The target was a CdiI immunity protein domain-containing protein from Promicromonospora. Its binding site combined a largely hydrophobic patch of loop and strand with neighbouring helical segments carrying several acidic side chains.

Target sequence: MTALIAFGSDRVQDDYVNSSWWFDFLERHVEPEAGELRRVLDENVSVIGVNFSTMTAEERTVVADWLADAIGADIAASLLTGQSLEHLTDLREKLVVVASREDQGS

Starting minibinder, 87 residues: GKITKAEVKKLFKGYDEYMALLIRNGKYLAVGRKKEGNKVIVRLLIANSKAKILSEKEVTIDNVKNKSEADILKIIIEEAQEFVKAQ

Predicted structure:
Amino acid sequence: MTALIAFGSDRVQDDYVNSSWWFDFLERHVEPEAGELRRVLDENVSVIGVNFSTMTAEERTVVADWLADAIGADIAASLLTGQSLEHLTDLREKLVVVASREDQGS
Amino acid sequence: GKITKAEVKKLFKGYDEYMALLIRNGKYLAVGRKKEGNKVIVRLLIANSKAKILSEKEVTIDNVKNKSEADILKIIIEEAQEFVKAQ
């Protein structure tokens, strides 16, 4: 199974990640404690992927920033399992664009 | 307690693909899909760590021969988001 990262933007091309890596990535980075960040992640980040077009501007920034930071941590720790460094680096850059709101206005 | 892969498999008997992810309050969002002709059937579950179904929704995606995999995944992701928000 493949997980989809859909940005809902002509400026940022959608991406795919290996579902096994994606599941391990989520388990590794999503903390068990309750809180507003956890609620936003639970509602907007799923085992099948992420669709940014369904989020508010604030939610897009929160989710994209969290994902970019988490992927950066995995790159730094060499936790790439089935994903190339180049691919994860490119994905992280796309998420940074979304977090900065430079992808679109919606 | 953590829901096991064997328990998730049992909840999705007859499904082509399925997976479960821990969400808040010790619950799991579990999603499975199967292709039936020109349709994709999606099952969405909220379950506890003992694999008890707490909430359930079925979504049918029609005319899938005219849809890309990305189109199908976007529908499933949106339905999963709405389902979790309703909990």

All structures and binding effects described here were predicted by computer, not measured at the bench. Every mutation was in the binder, and each mutant was compared with the parent sequence, meaning the best design up to that point.

At the start, the binder's first strand laid M19 and L21 against target F23, L26 and V47, then formed backbone hydrogen bonds with target R38 and D42. Its second helix set I77 against target L4 and the stretch from I48 to N51.

The first mutant, A70→E with A80→G, ranked about level with the parent sequence. In the second helix, E70 leaned on target L4 and hydrogen-bonded to Y16, but it also approached the like-charged D14, which may have cancelled any gain. Binder position 80 had no stable contact either way. Neither mutation was kept.

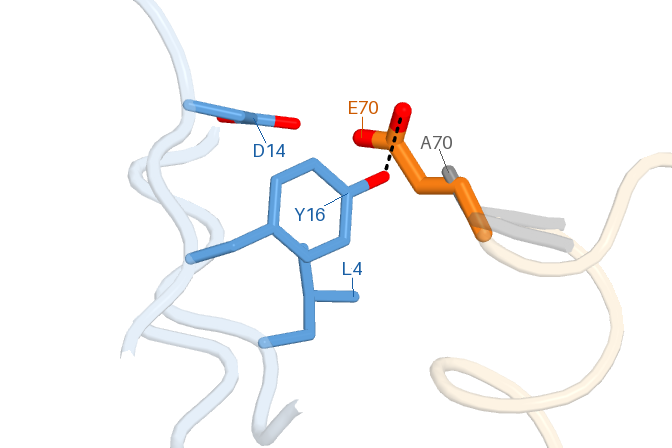
A70→E beside target L4, D14 and Y16, with the old side chain gray, the new one orange and target residues blue. These views use one predicted model apiece and draw its polar contacts as dashes; the description keeps to bonds found in a majority of the models.

With I77→T and V84→T, the modelled interface deteriorated. The smaller, more polar T77 still reached target V50 and N51 but lost L4, I48 and G49, while T84 met target E43 as valine had. Lost hydrophobic coverage at 77 seemed the likelier cause, though it was not tested alone.

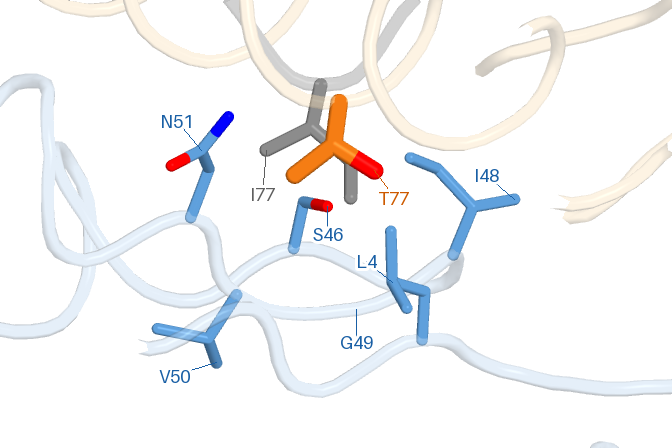
I77→T among target L4, I48, G49, V50 and N51.

M19→H plus I77→F ranked lower. H19 retained target F23 and V47 and added M1, whereas F77 lost target L4. Binder K74 and E78 also lost target A6 and T54, respectively, suggesting that the rigid ring disturbed the seating of the helix.

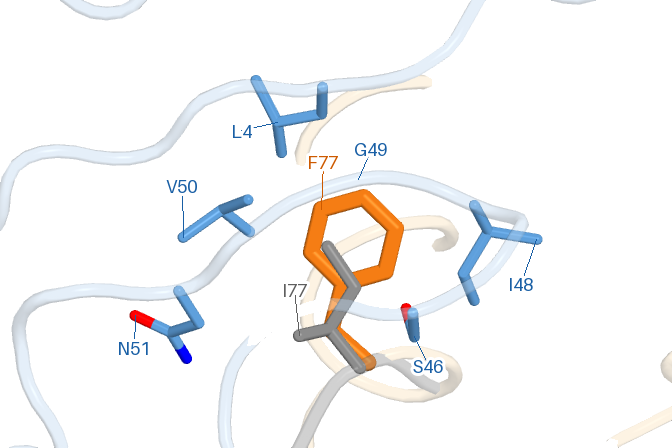
I77→F near target L4 and I48 through N51.

K85→H, on its own, made the modelled interface deteriorate. Near the end of the second helix, lysine had rested against target E43, and histidine hydrogen-bonded to it instead. A mostly neutral ring may have suited this acidic spot less than a flexible, positive side chain.

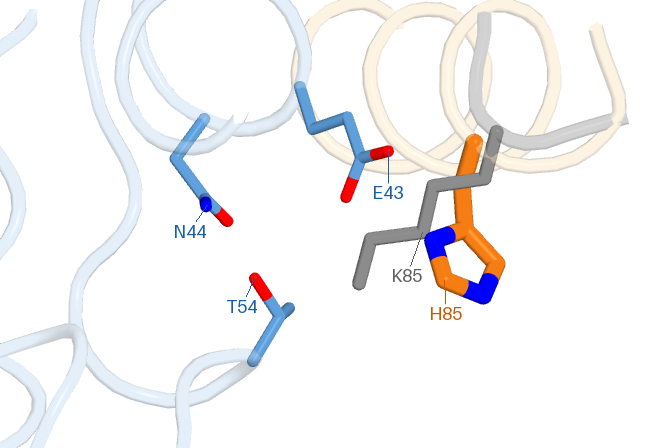
K85→H with target E43, N44 and T54.

The Q81→E mutant ranked far lower. Glutamine had hydrogen-bonded to target N44 and T54, but with glutamate the binder could not be placed reliably. Replacing an amide with a carboxylate removed a hydrogen-bond donor and added negative charge near target E43, either of which could have been responsible.

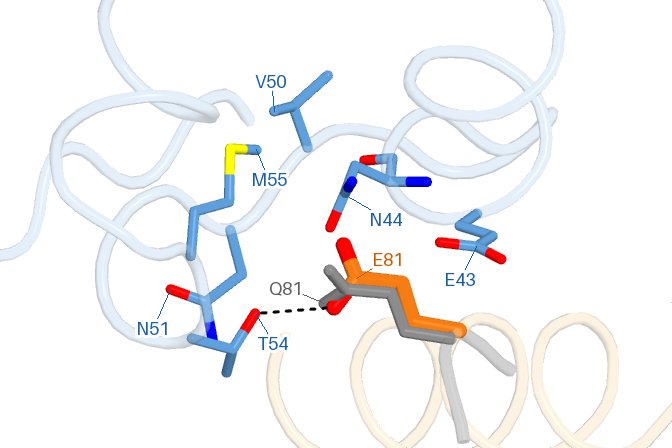
Q81→E with target E43, N44, N51 and T54.

Combining K50→N with I77→F caused the modelled interface to deteriorate sharply, leaving no trustworthy bound arrangement to inspect. Binder K50 had been a loop residue without lasting target contact, so suspicion fell on phenylalanine, although an effect of N50 on the binder's fold could not be excluded.

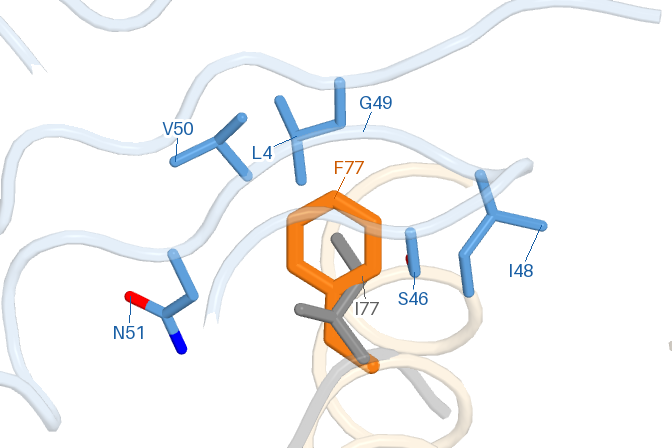
I77→F alongside target L4, S46, I48 and V50.

E17→D and L21→A, both in the first strand, together ranked lower. D17 still touched target M1, but A21 lost target L26 and kept only V47. The backbone hydrogen bonds from binder L22 to target R38 and binder R24 to target D42 also disappeared, so a substantial side chain at 21 may have helped hold the strand in place.

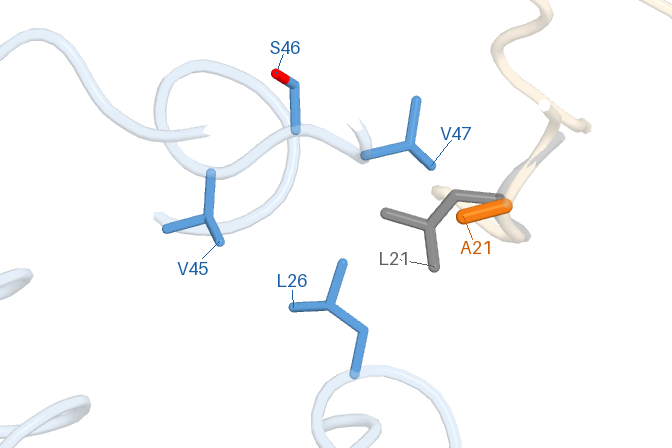
L21→A facing target L26, V45, S46 and V47.

With M19→G and N48→S, the modelled interface improved, and this mutant became the parent sequence. Glycine gave up methionine's packing against target F23 and only grazed V47, while binder loop position 48 stayed out of the interface. Elsewhere, binder L73 gained target I48 and binder V84 gained target D42, although the salt bridge from binder R24 to target E43 was lost. Removing bulk perhaps let the binder settle differently, but neither mutation was isolated.

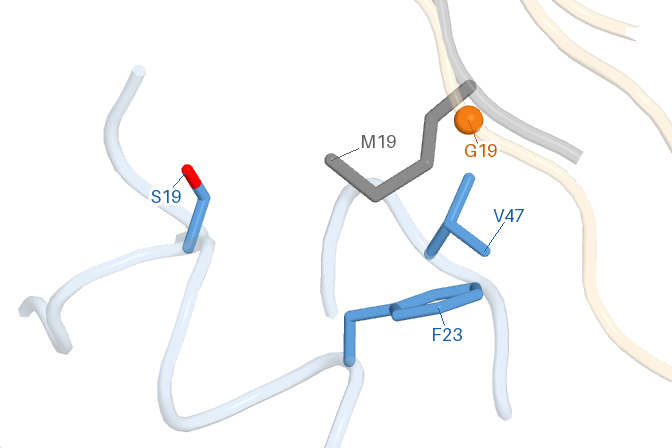
M19→G near target S19, F23 and V47.

I77→M with A80→V left the ranking essentially unchanged and was not carried forward. Methionine covered the same target residues as isoleucine, and valine, like alanine, only brushed target S46. A flexible hydrophobic chain appeared to be an acceptable substitute at 77.

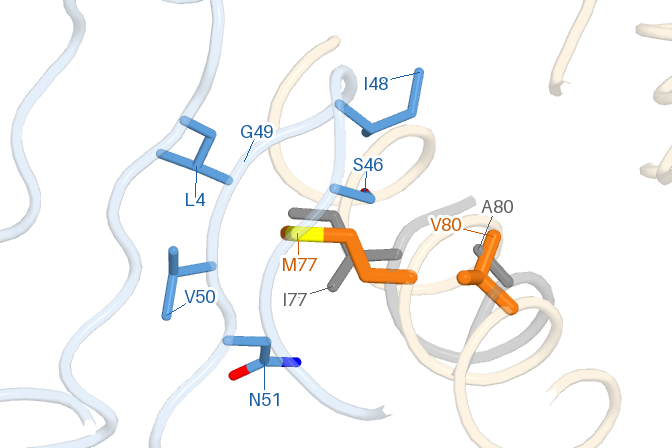
I77→M and A80→V with target L4, S46 and I48 through N51.

The pair L21→A and I77→W ranked far below the parent sequence. No dependable complex emerged, so the new contacts were unknown. Plausibly, alanine gave up the reach to target L26 while tryptophan crowded the surface around target I48.

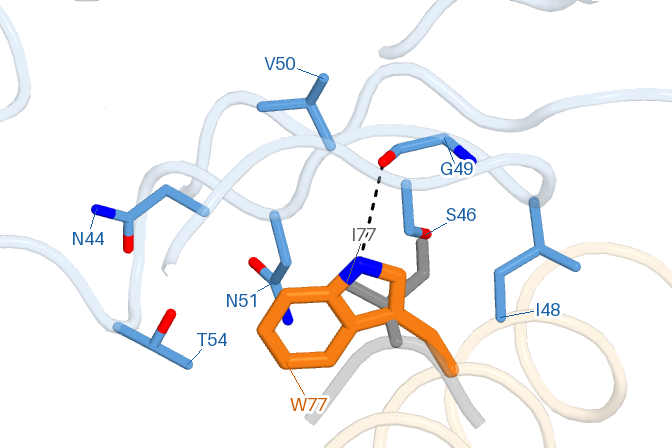
I77→W beside target S46, I48, G49, V50 and N51.

After A20→V and L21→I, the modelled interface was about as good as before, and the parent sequence stayed. V20 remained marginal to target V47. I21 kept target L26 and traded S46 for V47, while binder V31 lost target I48. The branched isomer seemed to do much the same job as leucine.

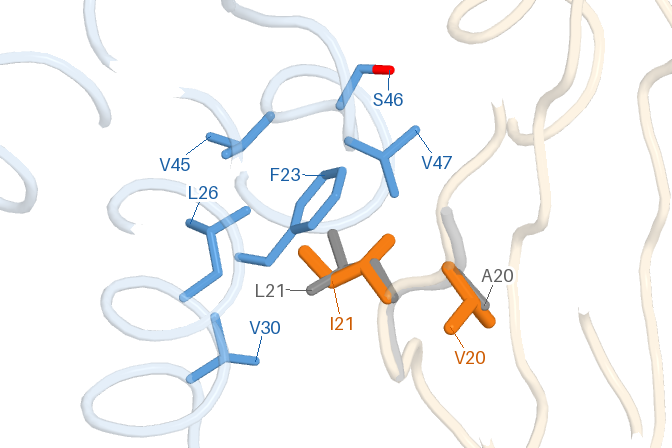
L21→I and A20→V with target L26, S46 and V47.

I77→M together with A80→F ranked about the same and was also set aside. M77 again preserved isoleucine's contacts, and F80 spread over target N44, V45 and S46. However, binder L21, R24 and V31 lost packing against target S46, D42 and I48, respectively, which may have offset the added surface.

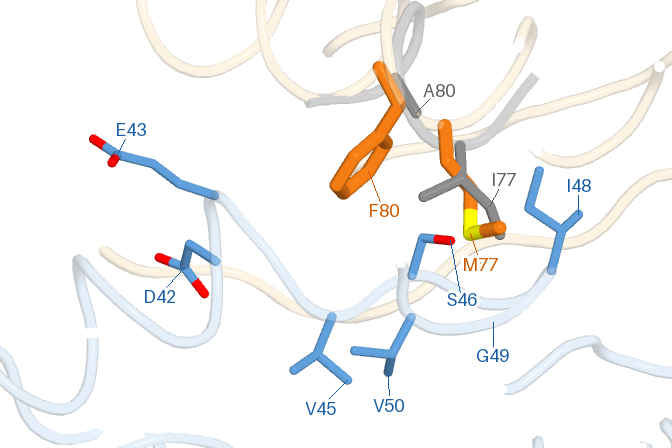
I77→M and A80→F near target V45, S46, I48 and V50.

L21→M with A80→S ranked higher, and both mutations entered the parent sequence. M21 kept target L26 and S46 and extended to V45 and V47, while the S80 hydroxyl hydrogen-bonded to target S46. Binder L22 also gained target P32, though binder V31 lost target I48 and binder I77 lost target N51. Either the broader packing or the new hydrogen bond could have explained the gain.

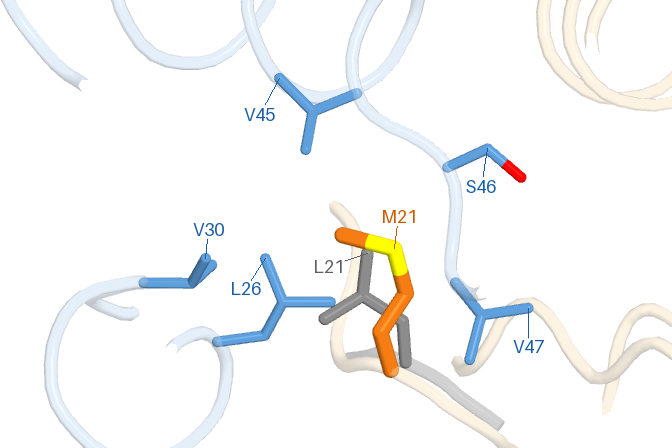
L21→M among target L26, V30, V45, S46 and V47.

When G19→D was paired with R24→L, the modelled interface deteriorated severely. L24 kept the backbone hydrogen bond to target D42 and touched A34, R38 and R39, but it could not replace arginine's salt bridge to D42. Meanwhile, D19 put a charge against the hydrophobic target F23. Both changes were plausible liabilities.

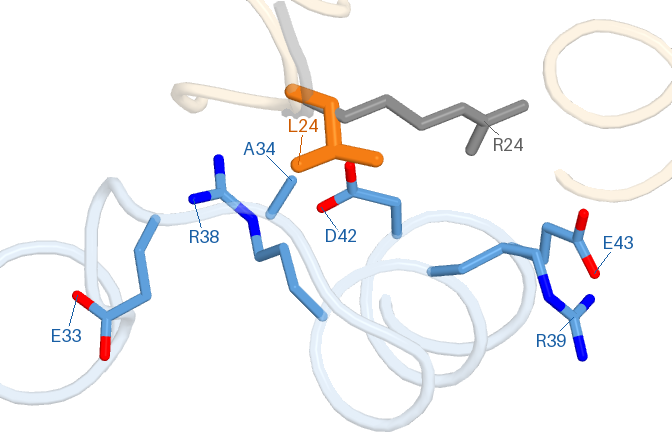
R24→L with target A34, R38, R39, D42 and E43.

I3→L plus L29→A improved the modelled interface and was carried forward. Binder loop position 3 had no persistent target contact before or after, and shortening 29 in the second strand removed only a faint touch on target S46. Binder V31 regained target I48, while binder S80 lost its hydrogen bond. These contacts did not clearly explain the improvement.

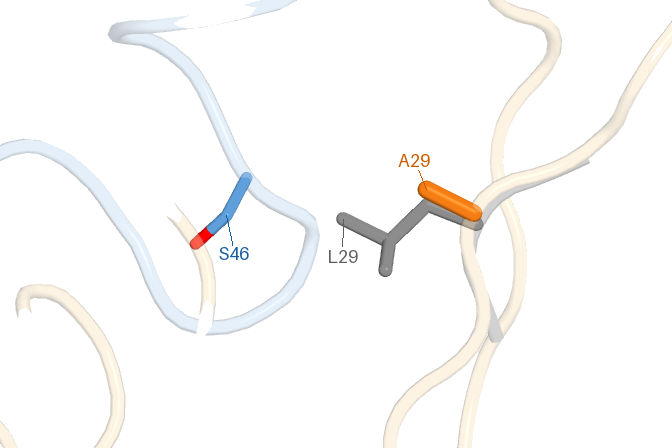
L29→A and target S46.

The R33→E and E78→K mutant made no real difference to the ranking and was not kept. Binder position 33, in the second strand, stayed off the interface. K78 lost glutamate's contact with target T54, which suggested that this contact mattered little.

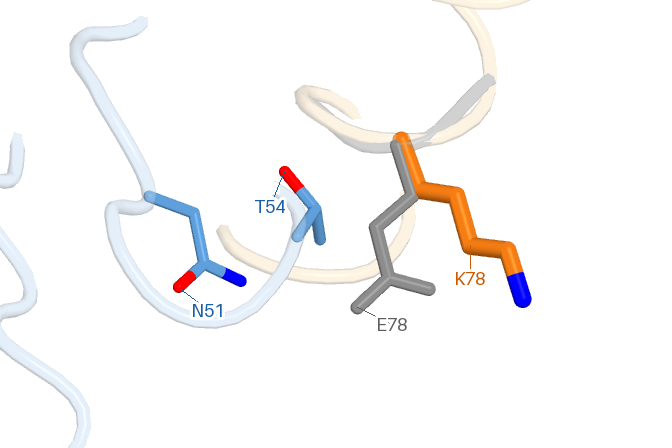
E78→K near target N51 and T54.

Q81→N alone ranked higher and became the parent sequence. Asparagine, shorter by a methylene, nestled against target E43 and N44 in place of glutamine's hydrogen bonds to N44 and T54. Taken with the glutamate result, this suggested that a compact, neutral side chain mattered more here than those particular bonds.

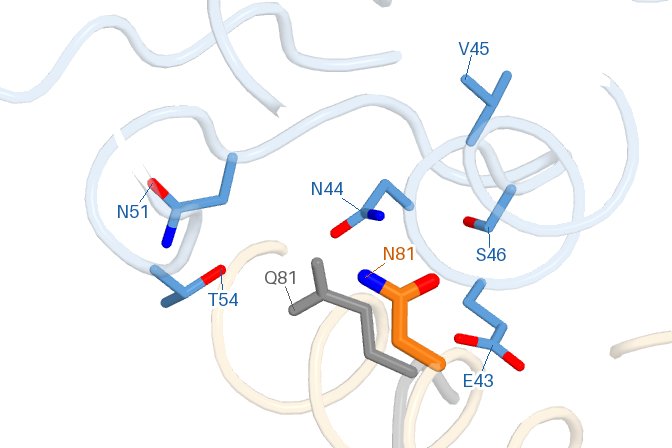
Q81→N beside target E43, N44 and T54.

I23→R with I77→N ranked much lower. R23 preserved the backbone hydrogen bond to target R38 and the contact with D42. N77 hydrogen-bonded to target S46 but abandoned L4, I48, G49 and V50, and binder M21 lost target L26, S46 and V47. As with threonine, a polar residue at 77 was the likelier culprit.

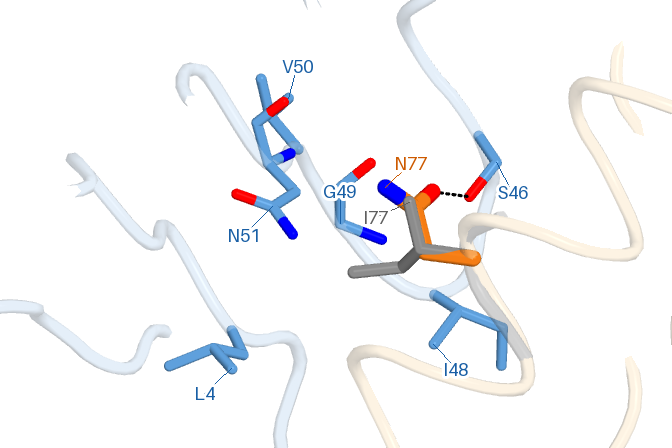
I77→N with target L4, S46, I48, G49 and V50.

The best design overall was therefore the Q81→N mutant, which also carried I3→L, M19→G, L21→M, L29→A, N48→S and A80→S. It ranked far higher than the start, and its interface was predicted with confidence.

Final sequence: GKLTKAEVKKLFKGYDEYGAMLIRNGKYAAVGRKKEGNKVIVRLLIASSKAKILSEKEVTIDNVKNKSEADILKIIIEESNEFVKAQ

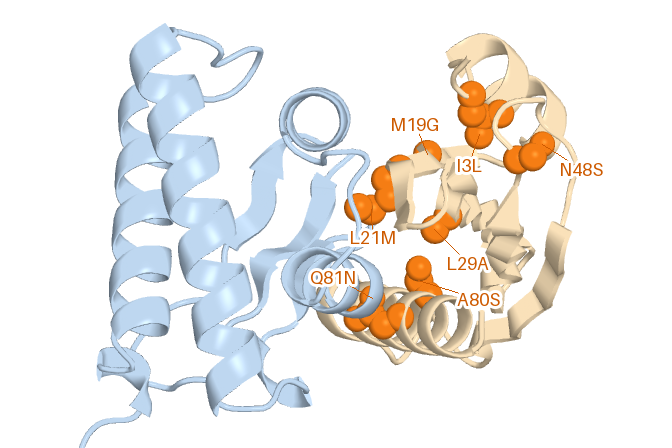
The whole final complex, with the target pale blue, the binder pale orange and side chains that differ from the start as orange spheres.

For this target, the predictions favored hydrophobic anchors at binder positions 77 and 21. Isoleucine or methionine suited 77, covering target L4 and I48 through V50, whereas every mutant with a polar or aromatic residue there ranked lower, always alongside a second mutation. Position 21 did well with a side chain long enough to reach target L26, with methionine in the best design and alanine only in losing mutants.

Around those anchors, the favored design kept backbone hydrogen bonds from binder 22 through 24 to target R38 and D42. It met the acidic target D42 and E43 with arginine at 24, lysine at 85 and neutral asparagine at 81. Glycine at 19 and alanine at 29 accompanied gains, and position 80 tolerated a range of sizes. The predictions argued most directly against glutamate at 81 and histidine at 85, and also against combining an acid at 19 with loss of the arginine at 24.